# Nanobody substitutions against a Chloroflexota cytotoxin

The surface this nanobody covers on its target, a cytotoxin from Chloroflexota, consists mostly of strands, together with nearby loops and part of a helix. It mixes charged side chains, many of them arginines, with polar and nonpolar ones. Every structure and every effect on binding described here is computed, not measured.

Target sequence: MRVARTARFKKAWKHLNEEEKAIARKAIKNLAMDIRYPALRTKKVKGTEYIWEARVSHSLRMTFQIERDTILLRNIGRHDEALERP

Starting nanobody: EVQLLESGGGEVQPGGSLRLSCAASGFTFSDYFMSWYRQAPGKQREWVSTIFKLGPTLYAESVKGRFTISRDNAKNTLYLQMSSLRAEDTAVYYCAKMKPAFTVDTDDEKDYDYWGQGTLVTVKP

Computed backbone of the complex, before any changes:
């Protein structure tokens, strides 16, 4: 699947350290290959019709939505922060 | 040949409303994200709003709650409903088509491959 990034995602990405970015790149690659990739634990964000959450690491989450052949990356960060503004 | 043709610009008083249209041709309209950009006098062109293929929308903070982007895929037309207009909304408004790249940024001009000629919106002081 193709990947599109929002301004919010790009801003949040800048706050990640290099180790976190490396893990996030792998998570994004896995998501683009298979949205049901087991380690991502993909699930719908409560209270939304079309926003999904994926696990990046123990402490990091990313939010996204699916638009046919494209994954739109919306936010990335600590669990509480990513889900406050998904 | 890809063509994007904006219309609906004009003069309006503060607090007024306008609806912009962008007629698209030369590509499968429903296959692409579409955006509105604007360029105020003396400023760089800025992203206003993006609509996804199936209808979800994104807005710049400066217009959120006042502007509504929409699309009619049967008519190959993109819209921007503008309400509660302010003097700072005075700009030339551009319709833009997302390029077919593997990775894109929704708010980055370089990721749009075709642009309209623009339509002028003037909000009187």
């Amino acid at each position: 699947m193709r990947v599109a990034r929002t301004a919010r995602f790009k801003k949040a990405w800048k706050h990640l350290n290099e180790e976190e970015k490396a893990i996030a790149r792998k998570a994004i690659k896995n998501l683009a290959m298979d949205i049901r990739y087991p380690a991502l634990r993909t699930k719908k964000v409560k209270g939304t019709e079309y926003i999904w959450e994926a696990r990046v690491s123990h402490s990091l989450r990313m939010t996204f939505q699916i638009e046919r052949d494209t994954i739109l990356l919306r936010n990335i960060g600590r669990h509480d922060e990513a889900l406050e503004r998904p | 040949e890809v063509q994007l043709l904006e219309s609906g610009g004009g003069e309006v008083q503060p607090g007024g409303s306008l609806r912009l249209s962008c007629a698209a041709s030369g590509f499968t309209f429903s296959d692409y994200f579409m955006s509105w950009y604007r360029q105020a006098p003396g400023k760089q062109r800025e992203w206003v709003s993006t609509i996804f293929k199936l209808g979800p929308t994104l807005y710049a903070e400066s217009v959120k709650g006042r502007f509504t982007i929409s699309r009619d895929n049967a008519k190959n037309t993109l819209y921007l409903q503008m309400s509660s207009l302010r003097a700072e909304d005075t700009a030339v408004y551009y319709c833009a088509k997302m390029k077919p790249a593997f990775t894109v940024d929704t708010d980055d001009e370089k990721d749009y491959d075709y642009w309209g000629q623009g339509t002028l919106v003037t909000v009187k002081p």

Residues are numbered sequentially along each chain, not by an antibody scheme. All substitutions are in the binder's three binding loops, CDR1 to CDR3. Each variant is made from the working design, the best so far, and compared with it.

## CDR3 and its neighboring loops

What follows from F to G at position 102 with T to V at position 103?

Prediction: This CDR3 pair is expected to hurt. Binder F102 lies against target M1 and R2 and pairs its backbone with target V3, while binder T103 only grazes target V3 and R5. The variant cannot be placed reliably on the target, so its contacts are unknown.

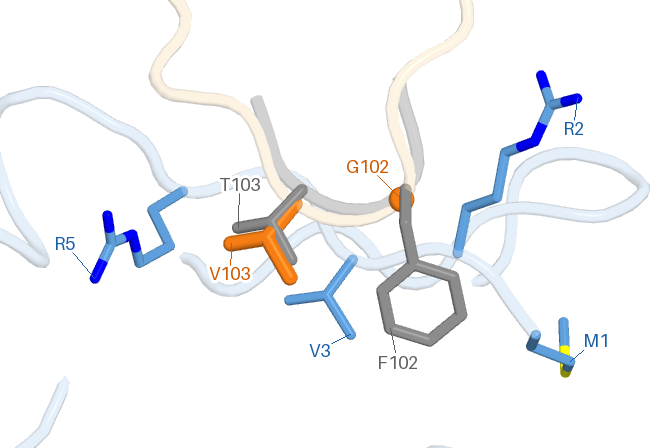
F to G at position 102 and T to V at position 103, with old side chains gray, new ones orange, and target M1, R2, V3 and R5 blue. Throughout, dashed lines are the polar contacts of just the one model drawn; the discussion ignores those that don't recur across predictions.

What about P to S at position 56 with A to T at position 101?

Prediction: The variant is predicted to bind worse. In CDR2, P56 rests on target E67, and in CDR3 the backbone of A101 hydrogen-bonds to target R2. Losing proline may loosen CDR2, but no dependable structure shows which substitution matters.

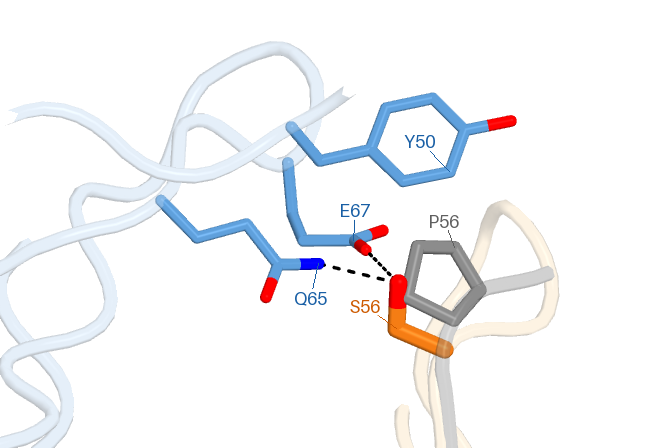
P to S at position 56, beside target Y50, Q65 and E67.

How does V to I at position 104 fare with D to E at position 105?

Prediction: Together they are expected to hurt. Binder V104 pairs its backbone with target V3 and R5 and touches A4, while binder D105 forms salt bridges with target R5 and K10. Each substitution adds just one carbon, which might upset a close fit, though the new arrangement is uncertain.

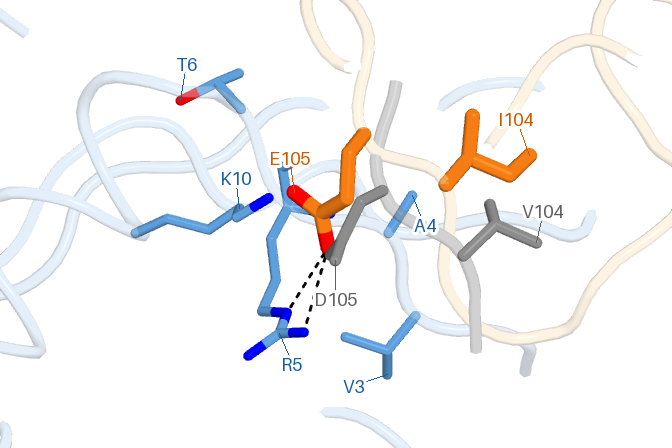
V to I at position 104 and D to E at position 105, with target V3, A4, R5, T6 and K10.

What comes of D to S at position 31 with T to W at position 103?

Prediction: Expected binding is about the same, and the starting design is retained. In CDR1, serine gives up the salt bridge from D31 to target R68, while the large W103 gains contact with target V3 and I28. The loss and gain may cancel.

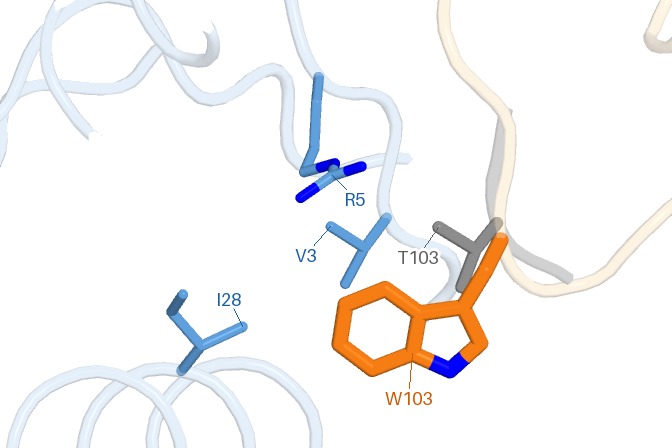
T to W at position 103, near target V3, R5 and I28.

What does F to G at position 102 do alone?

Prediction: It is expected to hurt. The ring that covers target M1 and R2 is gone, and no clear binding position emerges. Glycine can still form backbone hydrogen bonds, but its flexibility may make the pairing with target V3 harder to hold.

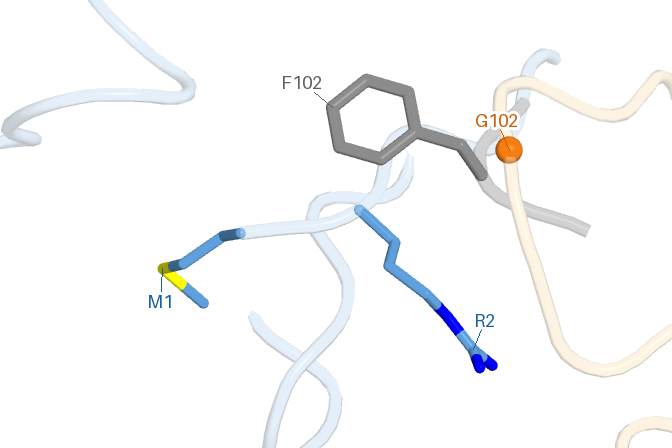
F to G at position 102, beside target M1 and R2.

And K to Y at position 99 with D to E at position 105?

Prediction: This CDR3 variant is predicted to bind worse. The backbone of binder K99 bonds to target R2, and binder D105 bridges target R5 and K10. The new contacts are unresolved. Both variants carrying E105 fall behind, which casts suspicion on the longer acid without isolating it.

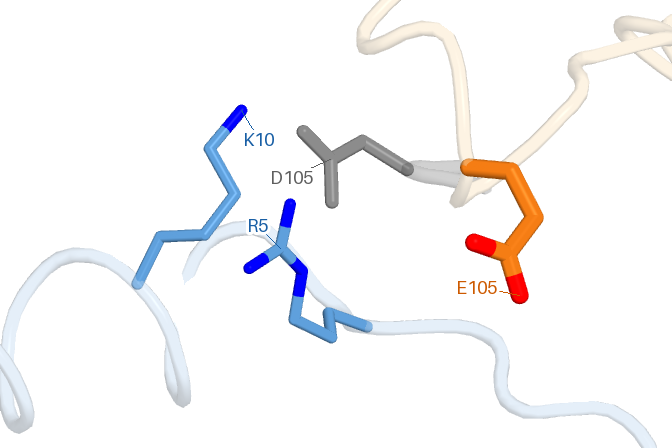
D to E at position 105, laid onto the earlier design's pose, with target R5 and K10.

What is the effect of T to E at position 103?

Prediction: The substitution is expected to help, and it enters the working design. Where threonine hardly reaches target V3 and R5, glutamate forms a salt bridge with R5. Its length and negative charge probably suit this positively charged strand.

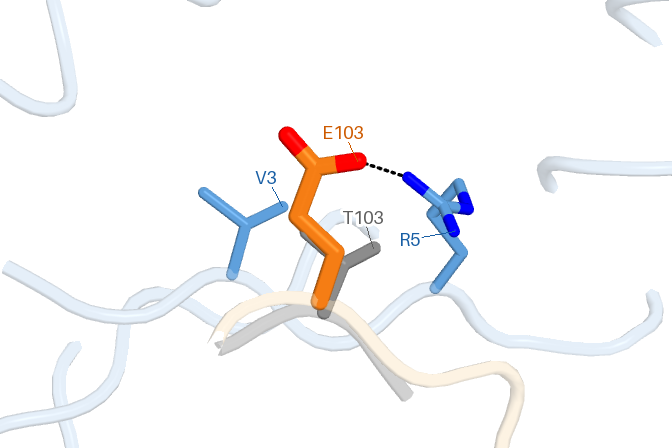
T to E at position 103, beside target V3 and R5.

How about F to S at position 33 with F to M at position 102?

Prediction: The pair is expected to hurt greatly. Two binder rings disappear: F33 in CDR1, which touches target T70, and F102, which covers target M1 and R2. Lost packing is a plausible cause, but the variant has no trustworthy placement to confirm it.

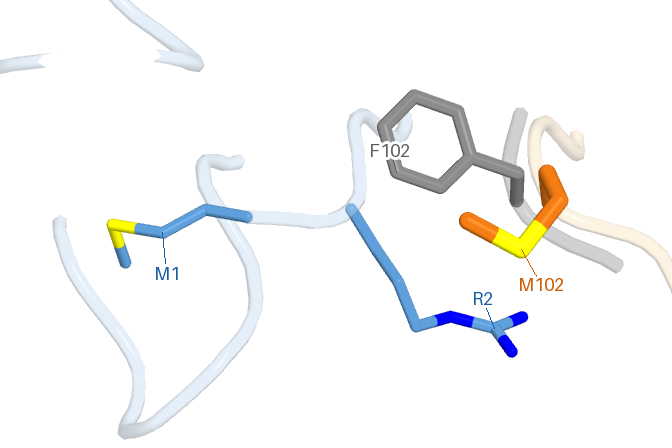
F to M at position 102, near target M1 and R2.

What happens with T to R at position 106?

Prediction: The variant is predicted to bind far worse. In CDR3, T106 hydrogen-bonds to the backbone of target R5 through both its backbone and its side chain. Arginine's contacts cannot be established, but its bulk and positive charge may be unwelcome near target R5 and R8.

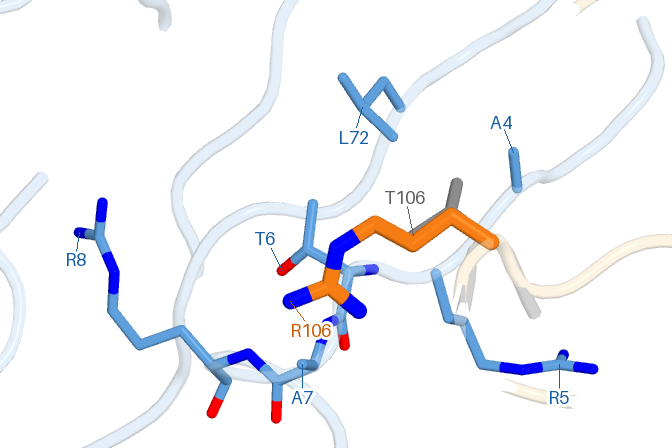
T to R at position 106, laid onto the earlier design's pose, with target R5, T6, R8 and L72.

## The target's strands and the loop at R68

What follows from K to L at position 53 with T to I at position 106?

Prediction: This variant is predicted to bind far better and becomes the working design. In CDR2, L53 loses lysine's salt bridge with target D69 but keeps the backbone bond to target E67 and the contact with R68. Binder I106 retains backbone pairing with target R5 and trades threonine's side-chain hydrogen bond for packing against target T6.

Elsewhere, binder F33 gains contact with target E67, and binder P56 with target Y50. Better packing may outweigh the lost polar bonds, though neither substitution can be credited alone.

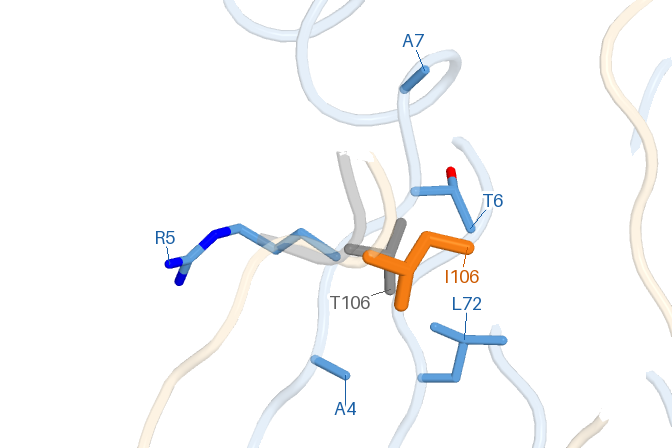
T to I at position 106, among target A4, R5, T6, A7 and L72.

What about F to W at position 33 with I to T at position 106?

Prediction: These substitutions are expected to hurt badly. Binder W33 adds target A4 and L72 to its contacts with E67 and T70. However, binder T106 no longer packs against target T6, nor binder L54 against target E67. The larger ring may displace its neighbors, or the loss of isoleucine may dominate.

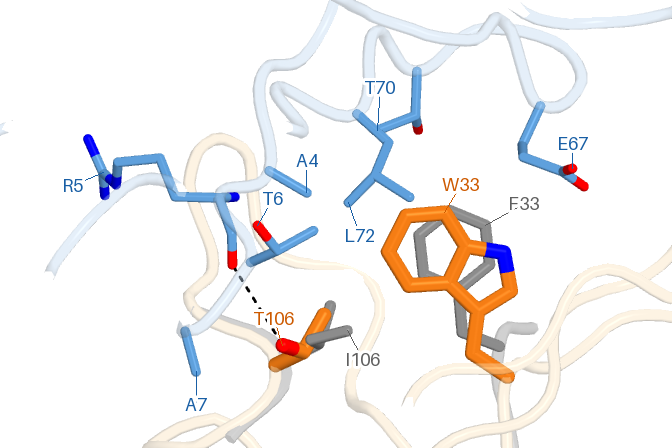
F to W at position 33 and I to T at position 106, with target A4, T6, E67, T70 and L72.

How does S to Y at position 30 fare with V to W at position 104?

Prediction: The resulting nanobody is predicted to bind much worse. In CDR1, S30 only brushes target R68, whereas Y30 bonds to it through the backbone. Binder W104 keeps valine's contacts with target V3, A4 and R5 and also reaches R2 and T70. These added contacts do not explain the decline.

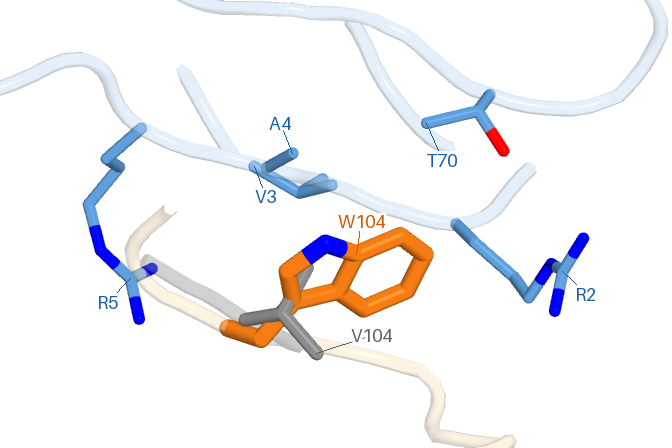
V to W at position 104, among target R2, V3, A4, R5 and T70.

What comes of S to I at position 30 with F to P at position 102?

Prediction: The pair is expected to help, and both join the working design. Binder I30 gains a backbone hydrogen bond to target R68. Binder P102 gives up packing against target R2 but still pairs with target V3. Proline's rigidity may steady that pairing, although its contribution is not isolated.

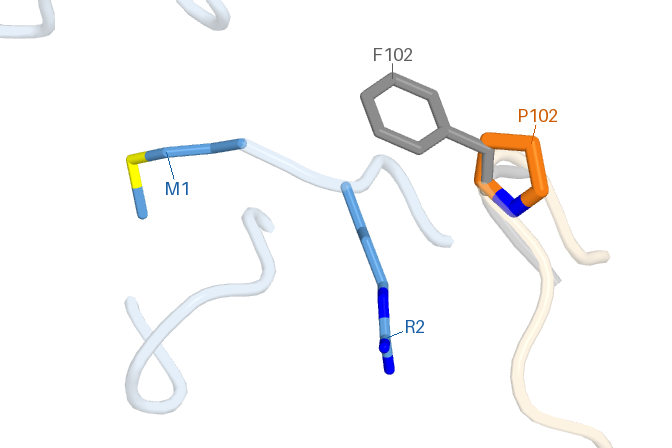
F to P at position 102, beside target M1 and R2.

## Around target E67

What happens with F to H at position 52 and E to M at position 103?

Prediction: The variant is predicted to bind far worse. In CDR2, H52 stays against target E67 and L72 and adds a hydrogen bond to E67. Binder M103 touches target V3 but cannot form the salt bridge with R5, a likely cost. Binder F33 and L58 also lose their packing against target E67 and T6, respectively, and binder P56 loses its backbone bond to target Q65.

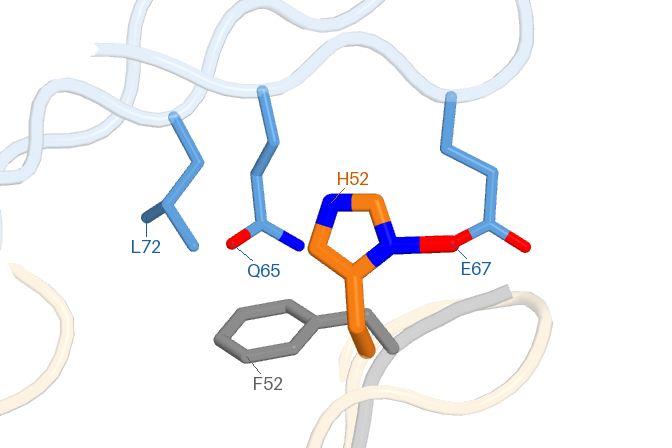
F to H at position 52, near target Q65, E67 and L72.

And L to Q at position 53 with P to R at position 102?

Prediction: Together they are expected to hurt severely. Binder Q53 still touches target R68 but loses its backbone bond to E67, while binder R102 stays paired with target V3. Despite some new contacts, binder F33 and L54 stop packing against target E67, and binder G55 no longer bonds to it. This disturbance may be responsible, as may the added positive charge near target R2.

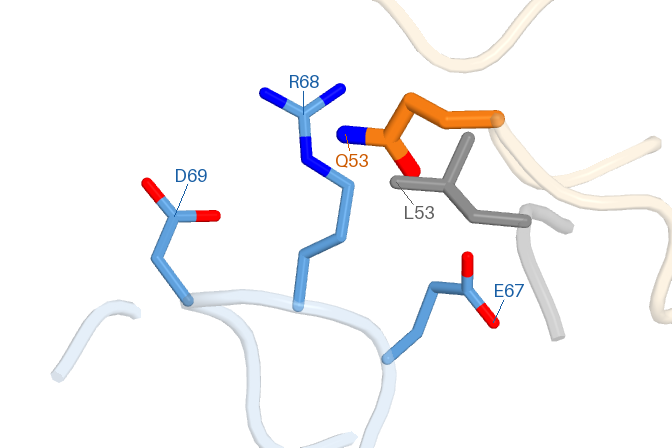
L to Q at position 53, beside target E67, R68 and D69.

How about F to M at position 33 with P to Y at position 102?

Prediction: This combination is predicted to bind much worse. Binder M33 leaves target E67 and T70 and merely skims A4. Binder Y102 keeps the pairing with target V3 and reaches R2. Backbone bonds vanish from binder I30 to target R68 and from binder L53 and L54 to target E67, suggesting that CDR1 and CDR2 shift.

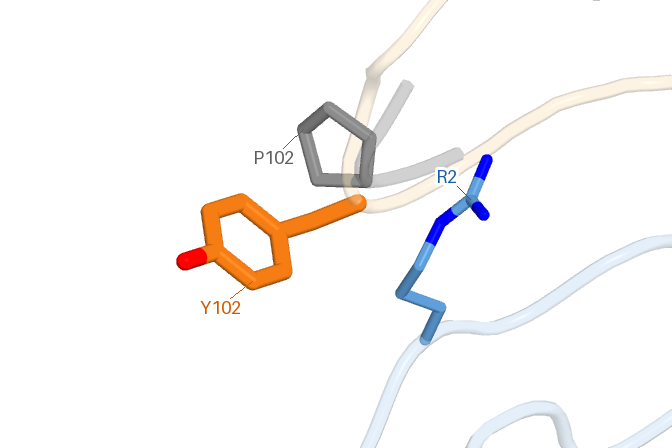
P to Y at position 102, beside target R2.

What does G to A at position 55 do?

Prediction: It is expected to hurt, so glycine stays. In CDR2, A55 keeps the backbone bond to target E67, but its neighbor P56 loses both packing and a hydrogen bond with target Q65. The loop may need a shape that glycine adopts more easily.

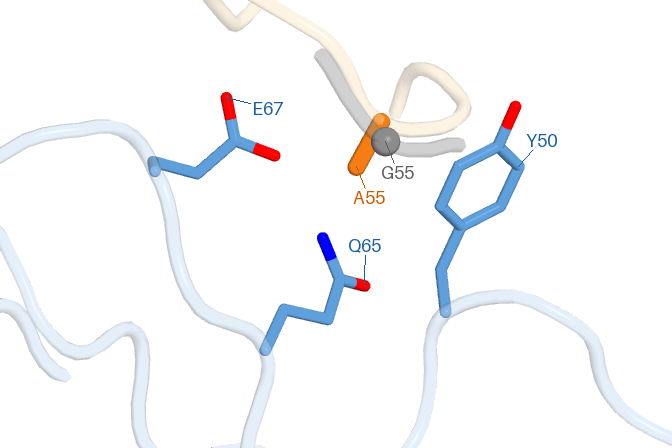
G to A at position 55, near target Y50, Q65 and E67.

## The whole interface

The best design is predicted to bind far better than the start, with a confidently modelled interface. It carries S to I at position 30, K to L at position 53, F to P at position 102, T to E at position 103 and T to I at position 106.

Final nanobody: EVQLLESGGGEVQPGGSLRLSCAASGFTFIDYFMSWYRQAPGKQREWVSTIFLLGPTLYAESVKGRFTISRDNAKNTLYLQMSSLRAEDTAVYYCAKMKPAPEVDIDDEKDYDYWGQGTLVTVKP

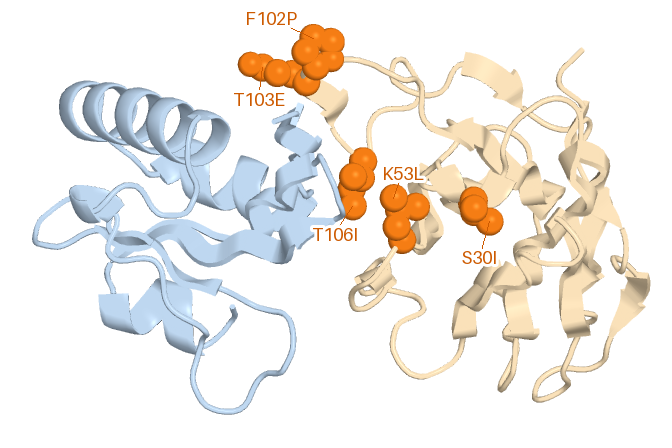
The final complex, with the target pale blue, the binder pale orange and side chains that differ from the start as orange spheres.

The predictions favor a CDR3 whose backbone pairs with target V3 and R5 through binder positions 102, 104 and 106, with proline, valine and isoleucine the best combination tried. Acidic side chains at binder positions 103, 105 and 107 complement target R5 and K10. Around target E67 and R68, the predictions favor phenylalanines at binder positions 33 and 52, leucine at 53 and glycine at 55, with the CDR2 backbone bonded to E67 and binder I30 and D31 engaging R68.

The clearest things to avoid, each predicted to hurt on its own, are glycine at 102, arginine at 106 and alanine at 55. Paired substitutions also caution against replacing binder F33, enlarging V104 or lengthening D105, even when a larger side chain touches more of the target.